# Substitutions in a minibinder against a bacterial DUF1579 protein

The target is a bacterial DUF1579 domain-containing protein. Its site consists of strands bearing aromatic, aliphatic and polar side chains, together with neighbouring loops.

Target sequence: MKLLLSLCIVICALQTSSSANIRLLTIPLVTAQDEKTPPPPCSAEEFSQFDFWVGEWTATWSDTIHGYNTVTKPYDRCVILENFDAHPGGQLKGMSVSTYSIPHKKWKQTWVDNSGAYLDFEGGMVADSMILSRTAIGKDGNKFQQRMVWYNITHEAFDWNWQNSRDDGKTWKTAWQIRYSRK

Starting binder, a helical design of 67 residues: MEEDEEMEKAMKGMDPKERKEFKSMEKEMKNMEESLELNDDGGAFYLMFQSEEKQLKKMIKRIKRRR

In silico complex, binder last:
Amino acid sequence: MKLLLSLCIVICALQTSSSANIRLLTIPLVTAQDEKTPPPPCSAEEFSQFDFWVGEWTATWSDTIHGYNTVTKPYDRCVILENFDAHPGGQLKGMSVSTYSIPHKKWKQTWVDNSGAYLDFEGGMVADSMILSRTAIGKDGNKFQQRMVWYNITHEAFDWNWQNSRDDGKTWKTAWQIRYSRK
Amino acid sequence: MEEDEEMEKAMKGMDPKERKEFKSMEKEMKNMEESLELNDDGGAFYLMFQSEEKQLKKMIKRIKRRR
Repeated sequence: MKLLLSLCIVICALQTSSSANIRLLTIPLVTAQDEKTPPPPCSAEEFSQFDFWVGEWTATWSDTIHGYNTVTKPYDRCVILENFDAHPGGQLKGMSVSTYSIPHKKWKQTWVDNSGAYLDFEGGMVADSMILSRTAIGKDGNKFQQRMVWYNITHEAFDWNWQNSRDDGKTWKTAWQIRYSRK
Repeated sequence: MEEDEEMEKAMKGMDPKERKEFKSMEKEMKNMEESLELNDDGGAFYLMFQSEEKQLKKMIKRIKRRR
């Protein structure tokens, strides 16, 4: 550090005594901790944005009706895997996989279930909420929007909404409201 | 009509906790039904609507048995 500063000073002094042929001598600055190991896949900060969702959850809706959700982060922490079971409160069972797409700069999720649904979502964190959305085709053939919102997030609990929009996301109506608490 | 009268009679037999649960189920069912009208995509809300309907019917039966 001090030697390099001294060399830069000498170069500047030579530059004032010479015309257009002054060449700057640069010594590459090599850090003492040059790492040759690349960072693990899925280590960017965005990959941790769904970590709050990892765990085993009681899902409660309609005040007292409940089911369960098990969320894990397999494949070297690259994937969020959900297994939802509405029993005893309902018959819906499904799973999702979610990951952060670096090229798209978005979270992406695919959901499948025992009704035969296959749904794709994308989105990310918006302030303190996670929001994943999709464009759907309604029964009338017109487009509308669907989204999931994870909000009021703490380590112990969060709220979750399924919402629809008929006006390109200007206003949203909740179809299902779930409160999640850790088992 | 007969279902409306049975529902109204069951509501009169509810305690405050049961009325809250009933209103929550009714609200959720209405919202799920509206979602179903928009979407015929796989039927996830159809399953949840049927499930909520079964829960509501069980509640009504319990209240009618108590009189």

All structures and outcomes are computed, not measured: each change in binding reflects how a prediction rates that variant's interface.

## M25E

What does glutamate do at binder position 25, in helix 2? The design ranks far worse than the start. Met25 rests against the target's Ile65, whereas the variant cannot be placed reliably. A charge probably suits this hydrophobic contact poorly.

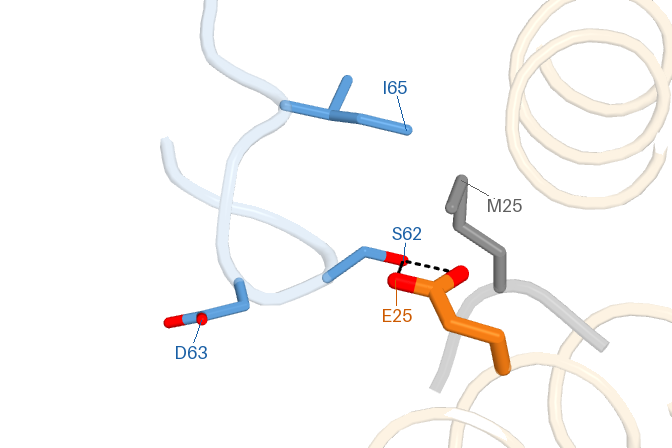
M25E near target Ser62, Asp63 and Ile65, with the old side chain gray, the new one orange and target residues blue. The close-ups each come from a single predicted structure, whose polar contacts are dashed; a bond that most other predictions lack is treated as absent in the text.

## E34A/S51H

How do alanine in helix 2 and histidine in helix 3 fare together? Computed binding goes down sharply. Binder Ala34 loses the salt bridge to target Lys173. Binder His51 hydrogen-bonds to the target backbone at Pro88 and Gly89, where serine reached Gln91, and binder Glu28 loses its bonds to target Ser62. Either substitution could be responsible.

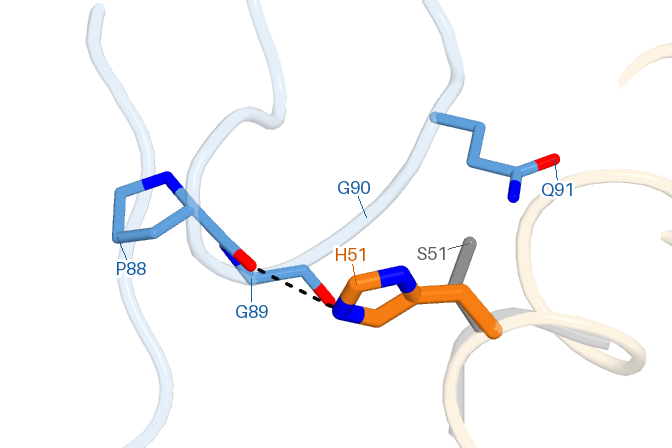
S51H with target Pro88, Gly89, Gly90 and Gln91.

## L38A

What follows from shortening binder Leu38, in helix 2? This design ranks worse. Leucine lies against target Phe144, Asn164 and Arg166 and shares a backbone hydrogen bond with Lys139. Alanine keeps only Phe144, and new contacts from binder Asp40 apparently do not compensate.

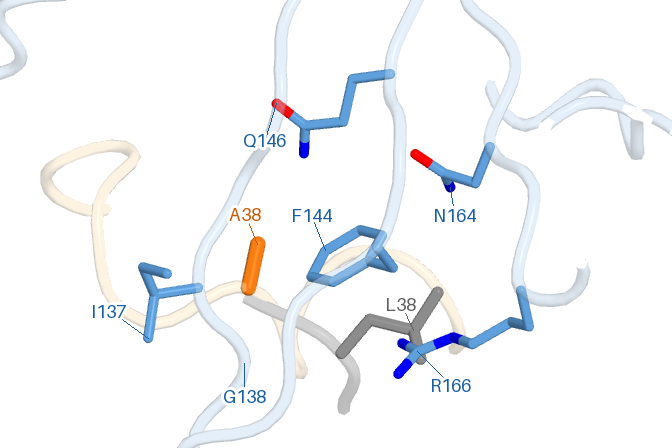
L38A with target Phe144, Asn164 and Arg166.

## S24Q/Q55F

How does the binder respond to larger side chains in helices 2 and 3? It ranks far worse. Its Ser24 and Gln55 originally touch target Ser62 and Ile65, respectively. Crowding is possible, but the variant's placement is too uncertain to reveal a cause.

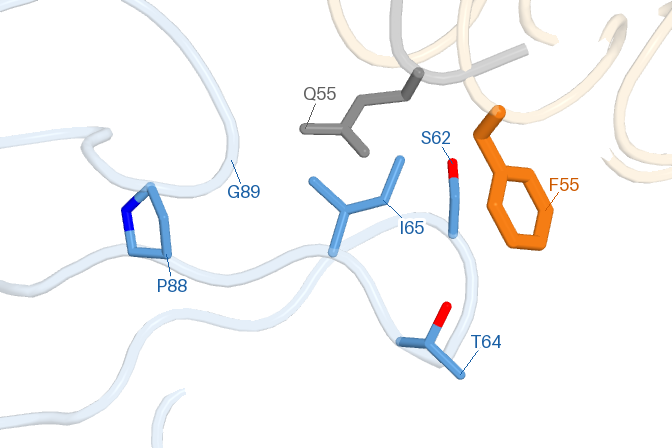
Q55F with target Ile65, Pro88 and Gly89.

## D41S

What if serine replaces Asp41 in the binder loop between helices 2 and 3? Computed binding goes down steeply, with no dependable pose. Aspartate forms a salt bridge with target Arg134, which neutral serine cannot, so acidity in this loop may matter. The start remains the best design so far.

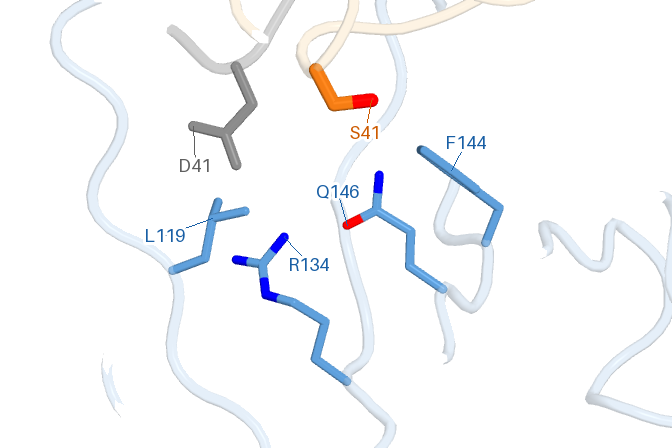
D41S laid onto the earlier design's pose, with target Leu119, Arg134, Phe144 and Gln146.

## S24A/Q55H

What about alanine and histidine at binder positions 24 and 55? The pair ranks better and is carried forward. Ala24 touches target Asp63 as well as Ser62. His55 keeps target Ile65, reaches Gly89 and hydrogen-bonds to its backbone. Binder Gly43 also gains a backbone hydrogen bond to target Ser115.

Alanine is compact and favors helices, while histidine's ring can form hydrogen bonds that phenylalanine's cannot. Either feature might explain the contrast with S24Q/Q55F.

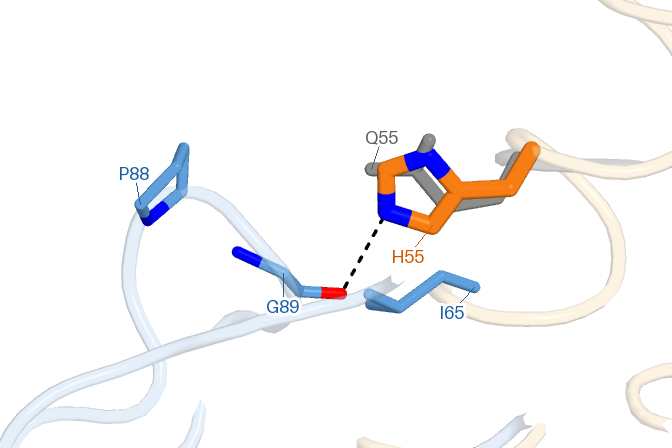
Q55H with target Ile65, Pro88 and Gly89.

## A44I

What happens when binder Ala44, in helix 3, becomes isoleucine? Computed binding goes up, and A44I joins the best design so far. Ile44 retains the contact with target Leu92 and the backbone hydrogen bond to Ser115, and now reaches Ala117. The larger nonpolar side chain probably covers hydrophobic surface that alanine leaves open.

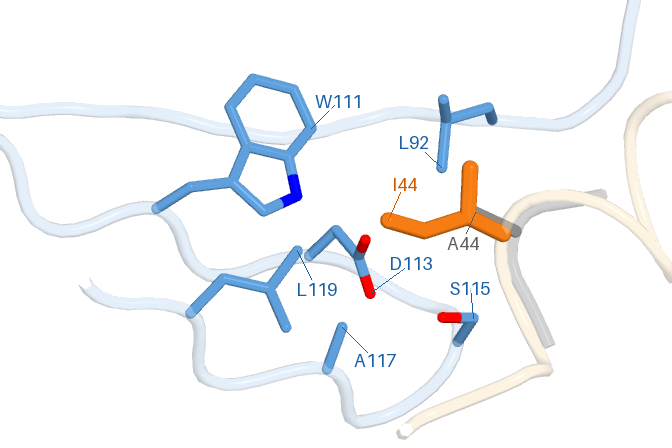
A44I with target Leu92, Ser115 and Ala117.

## D40Y/D41F

How do aromatic rings fare in the binder's loop? The result ranks far worse and has no trustworthy placement. In the best design so far, it is binder Asp40 that pairs with target Arg134, also touching Ile137, while binder Asp41 meets target Leu119. Replacing both acids removes the loop's negative charge and adds bulk, and either could hurt.

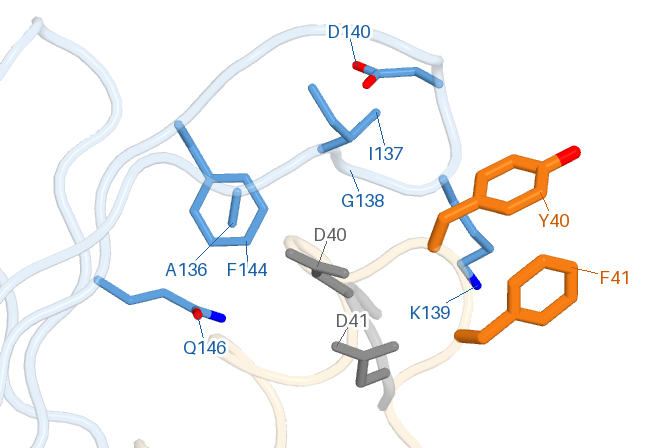
D40Y/D41F laid onto the earlier design's pose, with target Ile137, Lys139 and Phe144.

## D40A/S51A

What does alanine do at binder positions 40 and 51? Computed binding stays about level, and the pair is not kept. Ala40 loses the salt bridge to target Arg134 and only grazes Ile137. Ala51 loses the hydrogen bond to target Gln91 and just brushes Gly89 and Gly90. Neither polar contact seems essential here, though the loop still has the charge of Asp41.

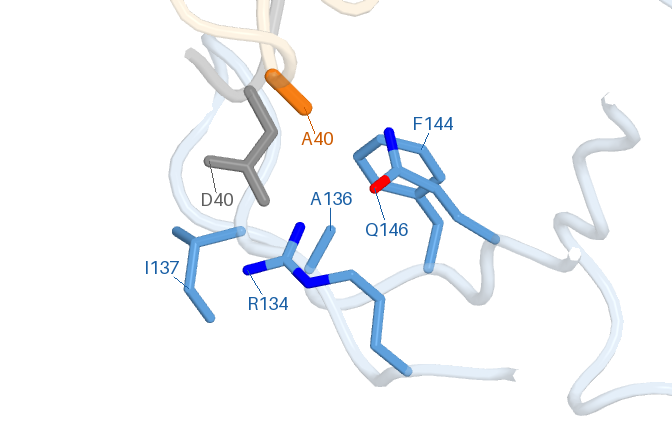
D40A with target Arg134, Ala136 and Ile137.

## M25G

What if binder Met25 loses its side chain altogether? The design ranks worse. Glycine gives up target Ile65 and scarcely reaches Ser62, while binder His55 loses its hold on target Gly89. Together with M25E, this suggests that position 25 needs nonpolar bulk, although glycine may also loosen the helix.

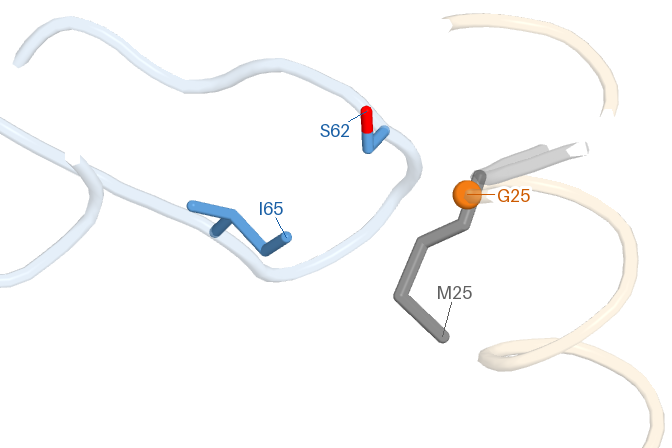
M25G with target Ser62 and Ile65.

## M32F/S35E

How do phenylalanine and glutamate fare in the binder's helix 2? Computed binding goes up, and both are carried forward. Phe32 keeps methionine's contact with target Trp176 and adds Ala175. Where Ser35 hydrogen-bonds only to target Asn164, Glu35 also bonds to Gln146 and Trp162 and lies against Ala175.

Glutamate's length plausibly brings its carboxylate within reach of these donors, while a phenyl ring suits a tryptophan surface. Their separate contributions are unknown.

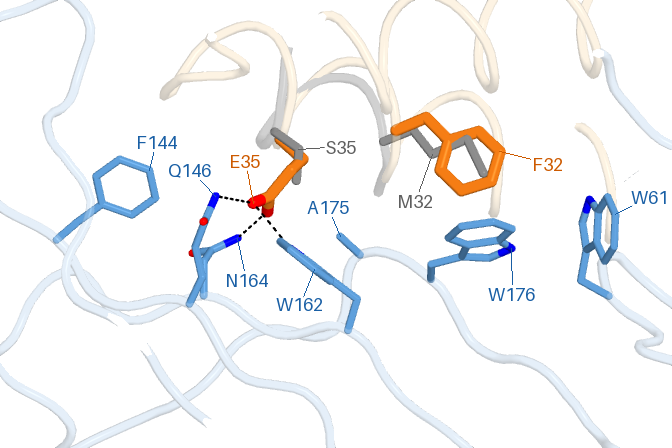
M32F/S35E with target Gln146, Trp162, Asn164, Ala175 and Trp176.

## E2K/E28Q

What comes of replacing glutamates in helices 1 and 2? The ranking hardly moves, and neither substitution is kept. Binder position 2 has no lasting target contact either way. Binder Gln28 still lies against target Trp176 but trades hydrogen bonds to Ser62 and Gln177 for bonding to the Ala175 backbone. A negative charge here appears dispensable.

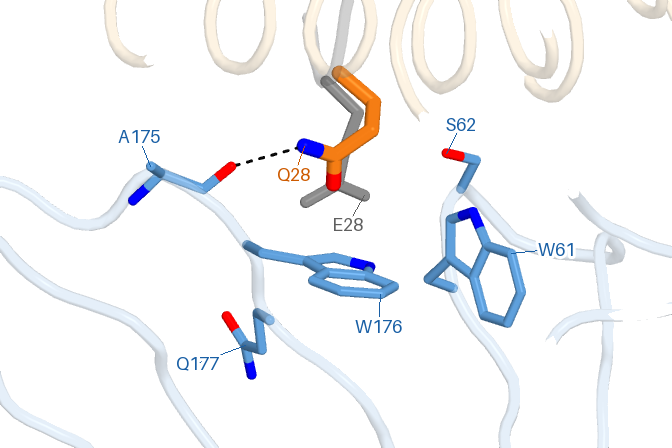
E28Q with target Ser62, Ala175, Trp176 and Gln177.

## E3L/N39A

What do leucine in helix 1 and alanine in the loop change? Computed binding is essentially unchanged, so the best design so far stands. Binder position 3 does not engage the target steadily as either residue. Binder Ala39 only skims target Phe144, where asparagine rests against it, suggesting that this contact contributes little.

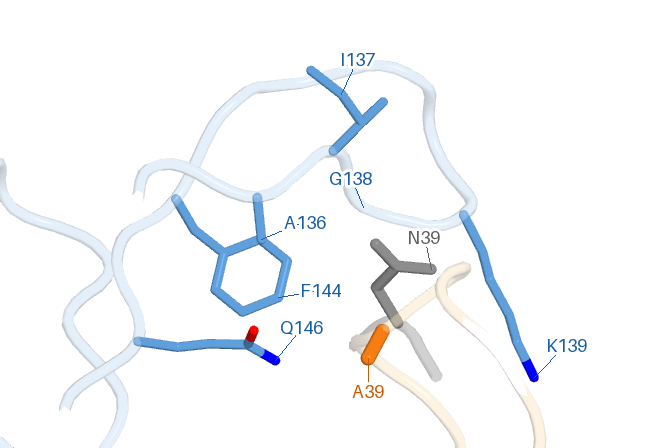
N39A with target Lys139, Phe144 and Gln146.

## L36I/E53K

How about isoleucine in helix 2 with a charge reversal in helix 3? The design ranks about the same and is set aside. Binder residue 36 bonds to target Lys139 through its own backbone, which isoleucine preserves. Neither glutamate nor lysine at binder position 53 makes a persistent target contact.

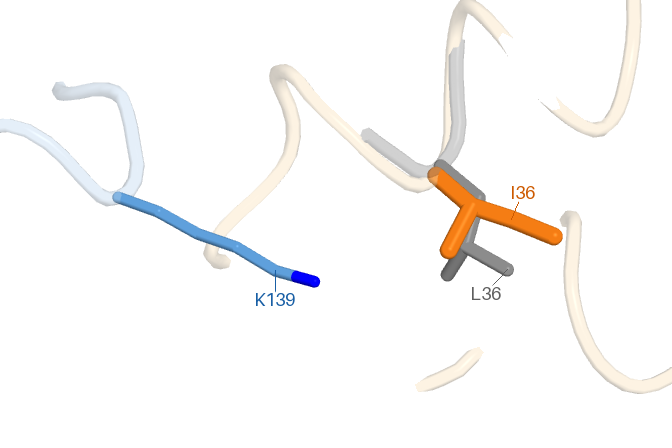
L36I with target Lys139.

## E34P/E35R

What happens with proline and arginine side by side in helix 2? Computed binding goes down a long way, leaving the binder's placement uncertain. The pair removes binder Glu34, which forms a salt bridge with target Lys173, and binder Glu35, which bonds to target Gln146, Trp162 and Asn164. Proline may distort the helix, and arginine is a poor partner for hydrogen-bond donors, but the effects cannot be separated.

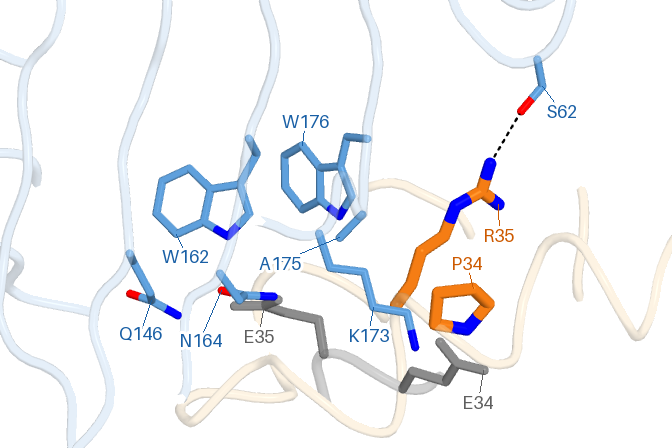
E34P/E35R with target Gln146, Trp162, Asn164 and Lys173.

## S51G

How does glycine compare with binder Ser51, in helix 3? It ranks far worse, with no reliable pose. Serine touches target Gly90 and bonds to the Gln91 backbone. Since D40A/S51A tolerates losing that bond, contacts alone do not explain the drop; glycine's flexibility may destabilize the helix.

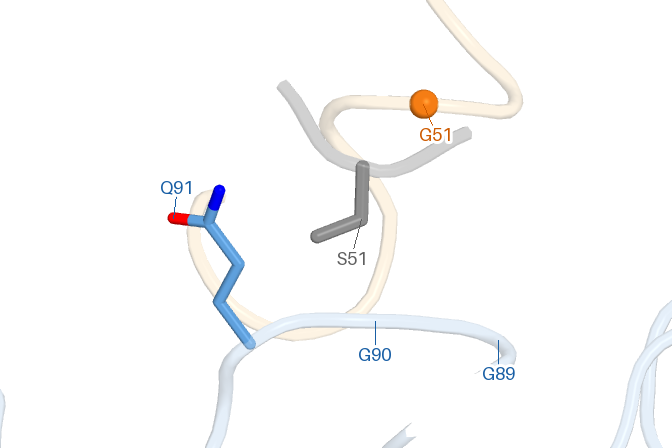
S51G with target Gly89, Gly90 and Gln91.

## S24A/M32F/S35E/A44I/Q55H

The best design overall carries these substitutions. It ranks far better than the start, and its interface is predicted with confidence.

Final sequence: MEEDEEMEKAMKGMDPKERKEFKAMEKEMKNFEEELELNDDGGIFYLMFQSEEKHLKKMIKRIKRRR

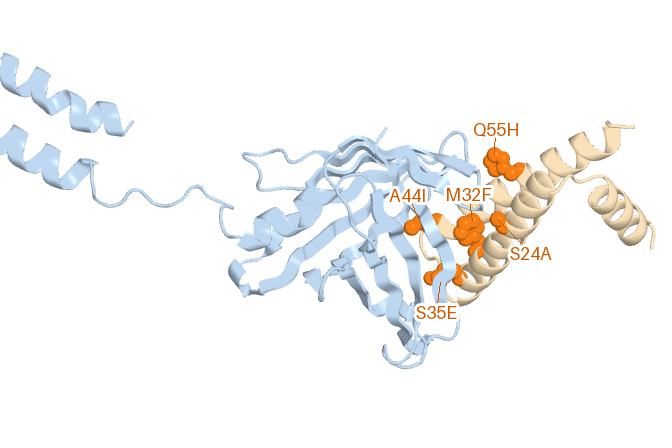
The final complex, with the target pale blue, the binder pale orange and the S24A/M32F/S35E/A44I/Q55H side chains as orange spheres.

## What this target wants from a binder

The predictions favor a nonpolar face spanning helices 2 and 3. Binder Met25 covers target Ile65, Leu38 covers target Phe144, and Ile44 meets target Leu92 and Ala117; single substitutions support hydrophobic bulk at each. Binder Phe32, Phe45 and Met48 gather around target Trp176, and binder Leu47 adjoins target Leu92, though positions 45, 47 and 48 are untested.

Around this face, the favored polar groups reach specific partners: binder Glu35 bonds to target Gln146, Trp162 and Asn164, and binder His55 to the backbone of target Gly89. Their support comes only from pairs, with Phe32 and the compact Ala24 respectively. The predictions also lean toward keeping binder Glu34 opposite target Lys173, aspartate at binder position 41, and serine or alanine at 51.

They disfavor a negative charge at binder position 25, glycine at 25 or 51, alanine at 38 and aromatic rings at both 40 and 41, as well as E34A/S51H, S24Q/Q55F and E34P/E35R. The paired substitutions at binder positions 2, 3, 28, 36, 39 and 53 make little difference to computed binding.